# Tuning a nanobody against a Streptomyces DUF5133 protein

A lone tryptophan, the only one in its chain, marks a mostly helical site on a DUF5133 domain-containing protein from Streptomyces. Around it lie charged side chains, leucines and valines. This protein is our target, and the binder is a nanobody. Every structure and outcome here is computed, not measured.

Target sequence: MLLPDRHLVADLLSRYRAWERLVLADPLDTTTRSRFEDVAYTLCVLMGQRTAREAIVKAEAYLRRIKPVPIFPEGTERVGPGVGDRP

Starting nanobody: QVQLVESGGGSVQAGGSLRLSCAASGTTFRISAMGWFRQAPGKEREGVAALNTRDGSTYYADSVKGRFTVSLDNAKNTVYLQMNSLKPEDTALYYCAAGLVSPRLVLDPEVYLYWGQGTQVTVSA

Co-folded model of the target and the binder:
């Protein structure tokens, strides 16, 4: 299973947020808008999502995890039925 | 996740030539552009030459057009920068970079994802 580099995801999300603020402050800055659109697309590709909104949500969730847990690790059993734990 | 290692830098007299190499390793399926950037002391990093890895299109800064040629060897995952007719103004630390970059931004260092450590090029008068 291929996981994105956490430092790369963090850096891209930081650039996305910074450029988002600049675009809102000066919507006619075509250079900043182009960079913003580019990083948004890159996040979509990196996180496997169709929209920037979904990509940002996934990126944030990905960065909150300390260590990724394999989706189906051998020997992982849960006591009782239940709500799936979605990391 | 891509690792980039530059080589081929050095010192040369004006009018000389150098060829830089950048070996790429790792997964490149999410890379659409590879390029060369440079930073001289006291200046901002600037785009020098780049190529679109999908269609082979090449892009050059005006200051190097006609003197520099960028190329890609897909079999070796290596991008090259042939630098001819070198000038003292070409003196800089040269970086290889890779990213998922739209065509209008291929010479914009701010949108590249992966960077090498750089190789020094020094051109004496």
């Amino acid at each position: 299973m291929l996981l994105p580099d956490r430092h790369l995801v963090a850096d891209l999300l930081s650039r996305y947020r910074a450029w988002e603020r600049l675009v809102l402050a000066d919507p006619l800055d075509t250079t900043t808008r182009s960079r913003f659109e580019d990083v948004a697309y890159t996040l979509c590709v990196l996180m496997g999502q169709r929209t920037a909104r979904e990509a940002i949500v996934k990126a944030e969730a990905y960065l909150r995890r300390i260590k990724p847990v394999p989706i189906f690790p051998e020997g992982t059993e849960r006591v009782g039925p239940g709500v799936g734990d979605r990391p | 996740q891509v690792q980039l290692v530059e080589s081929g830098g050095g010192s040369v007299q004006a009018g000389g030539s150098l060829r830089l190499s950048c070996a790429a390793s790792g997964t490149t399926f999410r890379i659409s552009a590879m390029g060369w950037f440079r930073q001289a002391p006291g200046k901002e990093r600037e785009g020098v030459a780049a190529l679109n890895t999908r269609d082979g299109s090449t892009y050059y800064a005006d200051s190097v057009k006609g003197r520099f040629t960028v190329s890609l060897d897909n079999a070796k995952n290596t991008v090259y920068l042939q630098m001819n007719s070198l000038k003292p103004e070409d003196t800089a630390l040269y970086y290889c970079a890779a990213g998922l970059v739209s065509p209008r931004l291929v010479l914009d260092p701010e949108v590249y994802l992966y960077w090498g450590q750089g190789t020094q090029v020094t051109v004496s008068a």

Numbering runs sequentially along each chain, without an antibody scheme. Each round compares a variant with the incumbent, the best design so far. Swaps are always in the binder, whose CDR3 loop makes most of the starting contacts.

## Round 1: S102→T/D108→E

All told, the S102→T/D108→E variant is predicted to bind more weakly. In CDR3, S102 hydrogen-bonds to target D38, and D108 forms a salt bridge with target R35. Both swaps conserve chemistry while adding bulk, but the variant has no reliable pose to show what changes.

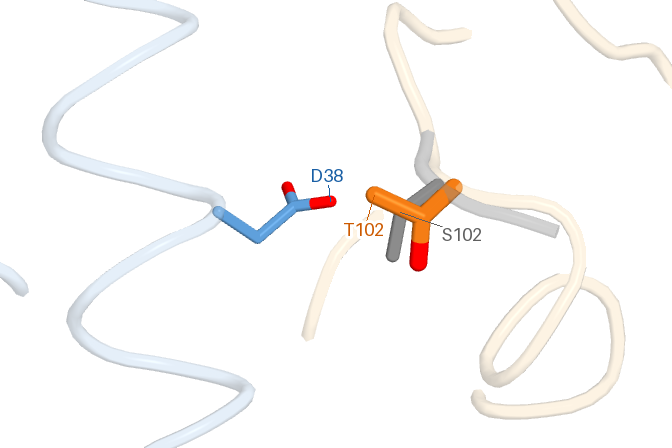
S102→T near target D38, overlaid on the incumbent's pose, with old side chains gray, new ones orange and target residues blue. Only one of the repeated predictions is pictured each time, with dashes for its possible hydrogen bonds; the discussion ignores those that don't recur across predictions.

## Round 2: S102→T/E110→M

I read S102→T/E110→M as a predicted loss for binding. E110, also in CDR3, rests against target W19 and R35 and hydrogen-bonds through the backbone to R15. Methionine removes a negative charge beside these arginines, which may matter. However, the pose is uncertain, and T102 could be responsible in both rounds.

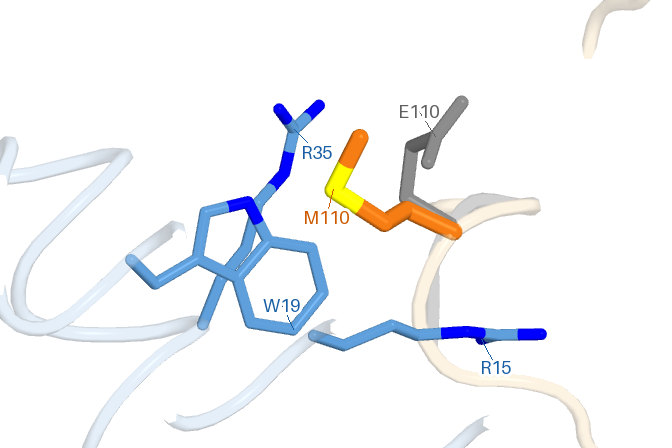
E110→M overlaid on the incumbent's pose, with target R15, W19 and R35.

## Round 3: T53→R/G99→T

If T53→R/G99→T were made, binding would be expected to improve. Position 53, in CDR2, has no lasting target contact either way. At the base of CDR3, T99 brushes target T42, where glycine made no stable contact.

The pose shifts. Binder L100 gains packing on target L46 and V101 on Y41, while R104 trades its hydrogen bond to S34 for a salt bridge with E37. Binder S102 and L105 give up contacts with D38. Threonine may reshape the loop by restricting its backbone, though neither swap is tested alone. Both carry forward.

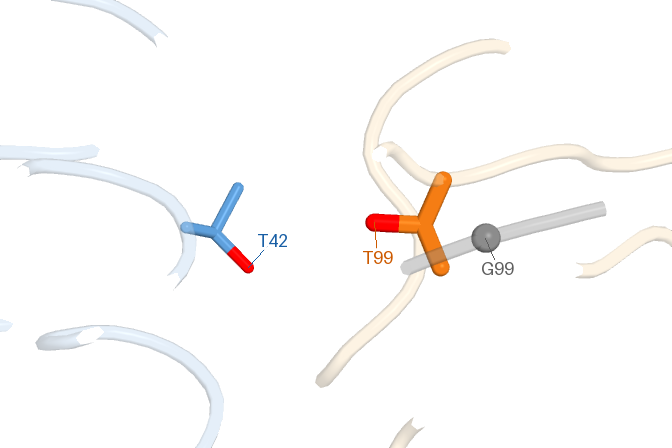
G99→T beside target T42.

## Round 4: P103→R/L105→P

With P103→R/L105→P, the binder is expected to bind far less tightly. In the incumbent's CDR3, P103 grazes target D38, while L105 lies against S34 and R35 and makes a backbone hydrogen bond to D38. Proline has no backbone NH to donate, and moving a proline could distort the loop. No dependable pose emerges to check either idea.

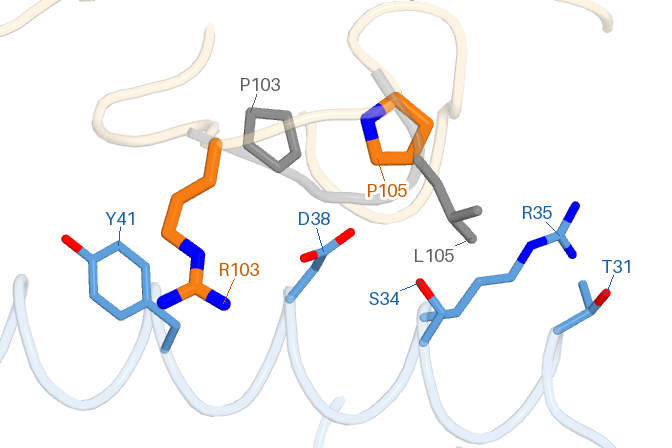
P103→R/L105→P with target T31, S34, R35, D38 and Y41.

## Round 5: R104→D/D108→N

In the model, R104→D/D108→N makes the binder less sticky. The incumbent's salt bridges from binder R104 to target E37 and binder D108 to target R35 both vanish, and the nanobody docks differently. D104 now pairs with target R15 but sits near the like-charged D11, and N108 only skims target D5 and L8. Reversing the charge plausibly drives the loop away from acidic E37 and D38.

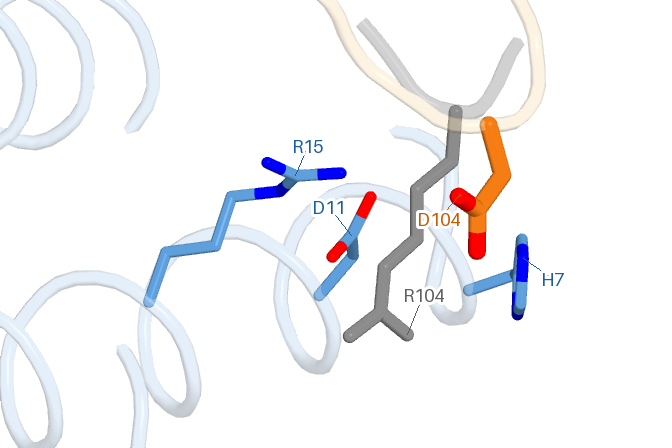
R104→D with target H7, D11 and R15, the old binder overlaid on the new pose.

## Round 6: L105→N/E110→S

Overall, the L105→N/E110→S variant is computed to bind more weakly. N105 loses leucine's packing on target S34 and R35 and its backbone bond to D38. S110 keeps the contacts with target R15 and W19 but no longer lies along R35. Binder V111 also leaves R35, so thinner coverage of that arginine may outweigh new packing on target V39 and T42.

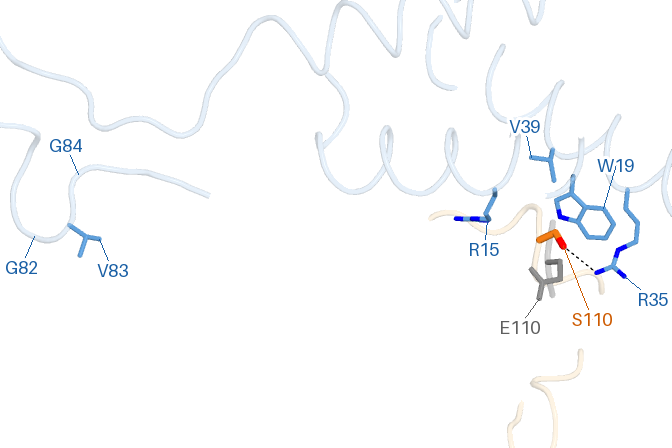
E110→S with target R15, W19, R35 and V39.

## Round 7: S102→V/D108→G

To my eye, S102→V/D108→G is a large predicted gain. Position 102, out of steady contact since the pose shifted, stays that way as valine. G108 gives up the salt bridge and only grazes target R35.

Binder E110 takes over that bridge and adds packing on target V39, while binder P103 settles against D38. Some packing by binder Q1, R104 and V111 is lost. Glycine may let the loop bend so that a better-placed acid serves R35, although valine could also contribute. This variant becomes the incumbent.

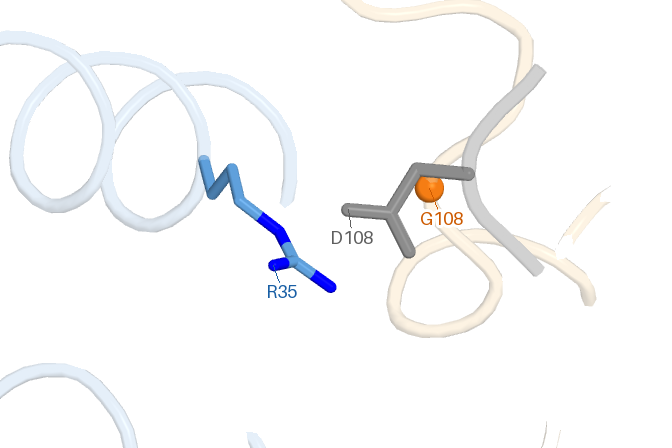
D108→G beside target R35.

## Round 8: G108→W/E110→V

Were G108→W/E110→V made, predicted binding would be badly compromised. Tryptophan puts a large ring where glycine sat close to target R35, and valine cannot form E110's salt bridge. Crowding and lost charge pairing are both plausible, but the model finds no trustworthy pose.

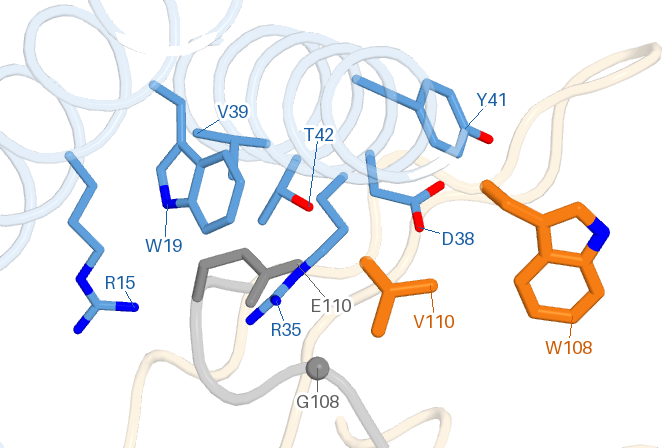
G108→W/E110→V overlaid on the incumbent's pose, with target residues including W19, R35 and D38.

## Round 9: E110→I/L113→Q

With E110→I/L113→Q, expect much looser binding. Isoleucine removes the charge facing target R35. Near the end of CDR3, L113 packs against target L12 and T42, a largely nonpolar spot that probably suits glutamine poorly. The variant's pose is unresolved, and either swap could account for the drop.

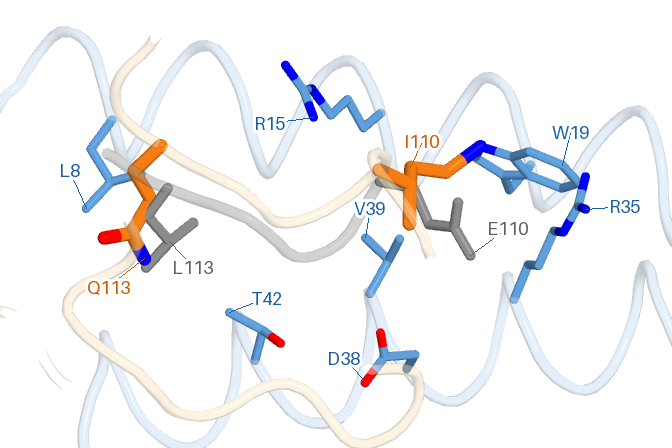
E110→I/L113→Q with target residues including R15, W19, R35 and T42.

## Round 10: R54→K/L105→T

R54→K/L105→T renders the modelled binder stickier. Position 54, in CDR2, makes no steady contact before or after. T105 loses leucine's packing on target S34 but retains the R35 packing and the backbone bond to D38. Binder R104 gains a hydrogen bond to the backbone of S34, perhaps because the smaller threonine leaves room. Both swaps join the incumbent.

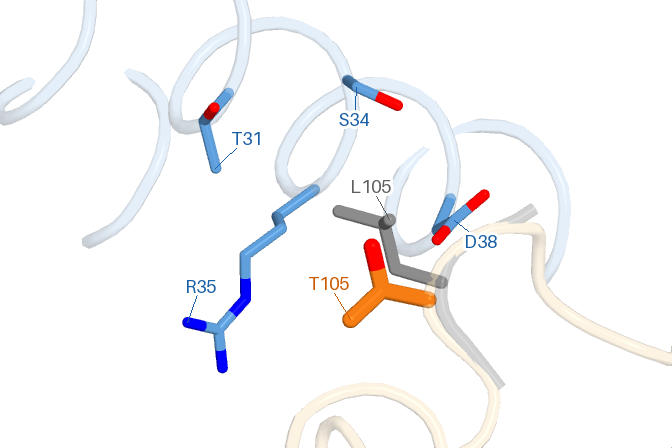
L105→T with target T31, S34, R35 and D38.

## Round 11: K54→D/R104→S

On balance, the K54→D/R104→S variant is predicted to bind far more weakly. Binder K54 has no stable target contact, whereas R104 here reaches target S34 and forms salt bridges with E37 and D38. Serine has neither that reach nor that charge. It is the likelier cause, though no credible pose confirms this.

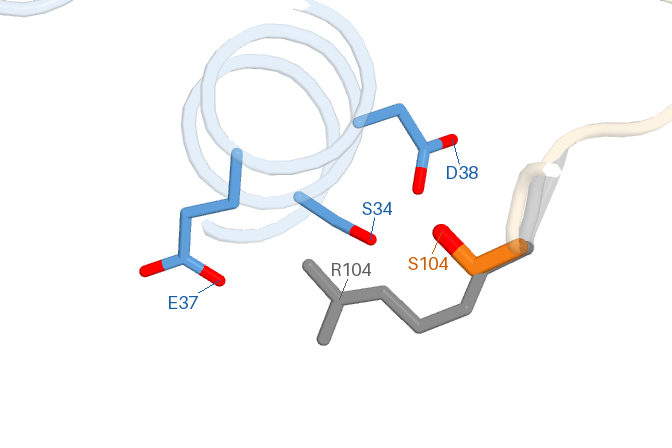
R104→S overlaid on the incumbent's pose, with target S34, E37 and D38.

## Round 12: T27→S/R104→Y

As I see it, T27→S/R104→Y is a heavy predicted loss. Position 27, in CDR1, holds no steady contact in either design. Y104 keeps only the backbone bond to target D38, losing the salt bridges and the contacts with S34. Size and a polar tip apparently cannot replace a positive charge here.

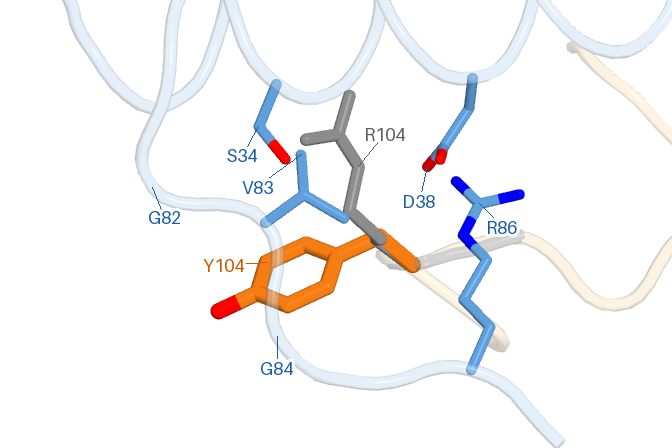
R104→Y with target residues including S34 and D38, the old binder overlaid on the new pose.

## Round 13: T99→S/G108→R

If T99→S/G108→R were introduced, computed binding would probably suffer. S99 loses the light touch on target T42. R108 looks productive, hydrogen-bonding to target S34 and forming a salt bridge with D38, but it also presses a positive charge against R35. Binder L100, V101 and P103 lose their packing on target V45, Y41 and D38, respectively. Repulsion and loop rearrangement may outweigh the contacts gained.

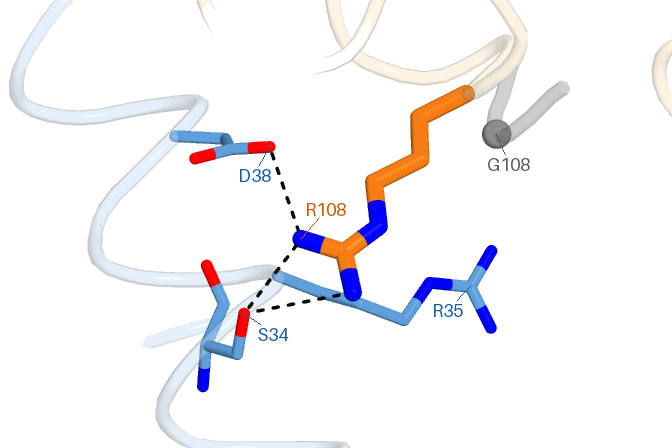
G108→R with target S34, R35 and D38.

## Round 14: A33→L/P109→E

With A33→L/P109→E, the binder is expected to hold on more tightly. Position 33, in CDR1, makes no lasting target contact, and E109 in CDR3 only brushes target R15 and R35, as proline did. Binder R30 gains a hydrogen bond to the backbone of target V45, while R104 loses packing on S34. An acid near these arginines may help at a distance, but the contacts do not clearly explain the gain. Both swaps are kept.

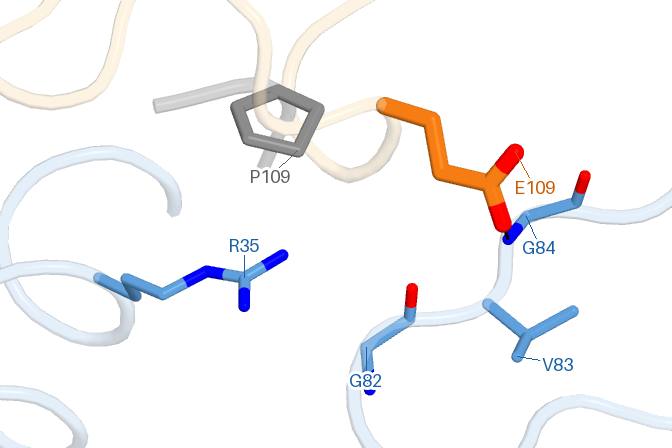
P109→E with target R35, G82, V83 and G84.

## Round 15: P103→E/R104→L

In the prediction, P103→E/R104→L leaves the binder far less sticky. Glutamate replaces a proline packed on target D38, and leucine cannot make R104's salt bridge with E37. Together they turn this stretch from positive to negative opposite an acidic patch. Repulsion is a reasonable guess, with no firm pose to support it.

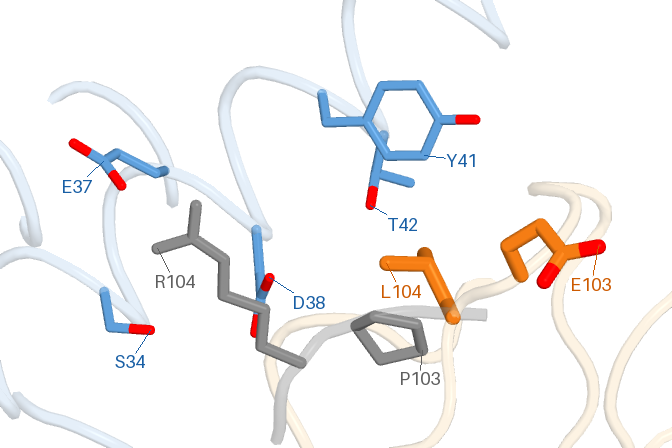
P103→E/R104→L overlaid on the incumbent's pose, with target residues including E37 and D38.

## Round 16: E109→S/E110→L

All told, the E109→S/E110→L variant is modelled to bind much more weakly. S109 only grazes target R15. L110 preserves the backbone bond to R15 and packs on R15, W19, R35 and V39, yet the salt bridge with R35 is gone. Good packing seems unable to make up for removing both acids from this basic patch.

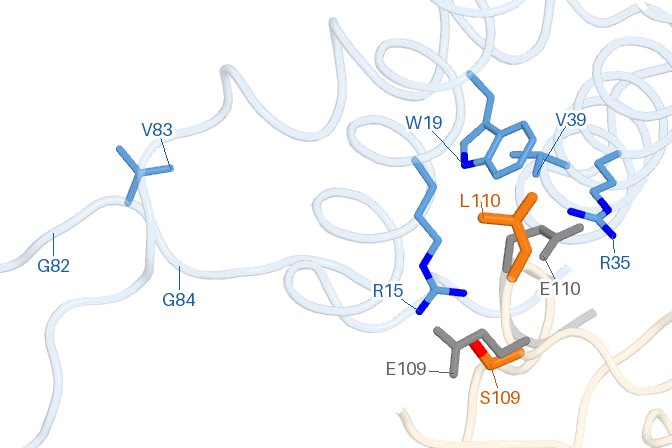
E109→S/E110→L with target R15, W19, R35 and V39.

## What this target wants

The best design is the round 14 variant, carrying A33→L/T53→R/R54→K/G99→T/S102→V/L105→T/D108→G/P109→E. Its modelled interface is confident, and it is predicted to bind far better than the starting nanobody.

Final nanobody: QVQLVESGGGSVQAGGSLRLSCAASGTTFRISLMGWFRQAPGKEREGVAALNRKDGSTYYADSVKGRFTVSLDNAKNTVYLQMNSLKPEDTALYYCAATLVVPRTVLGEEVYLYWGQGTQVTVSA

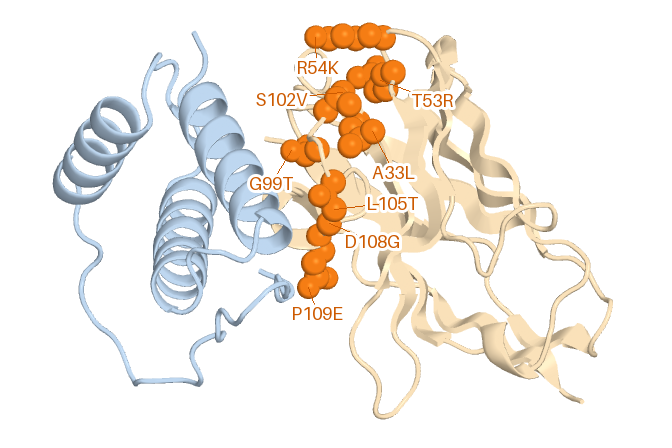
The final complex, with the target pale blue, the binder pale orange and side chains that differ from the start as orange spheres.

The predictions favor a CDR3 that matches the target's charges. Binder position 104 wants arginine facing target E37 and D38. Position 110 wants glutamate, which lies across target W19 and V39 and pairs with R35. Every variant replacing either residue fares worse in the models, though each also carries a second swap.

Nonpolar packing surrounds these charges. Binder L100 and V101 cover target Y41, T42, V45 and L46, and V111 rests on D38 and V39. Binder L113 and Y114 meet target L12 and L8. Backbone hydrogen bonds tie binder positions 104 and 105 to target D38, and 110 and 112 to R15.

Within the loop, the predictions favor threonine at 99 and 105, valine at 102, proline at 103, glycine at 108 and glutamate at 109. They argue against charge at 103, proline or asparagine at 105, bulk or positive charge at 108, and a polar residue at 113. Above all, they disfavor trading the charges at 104 and 110 for hydrophobic packing.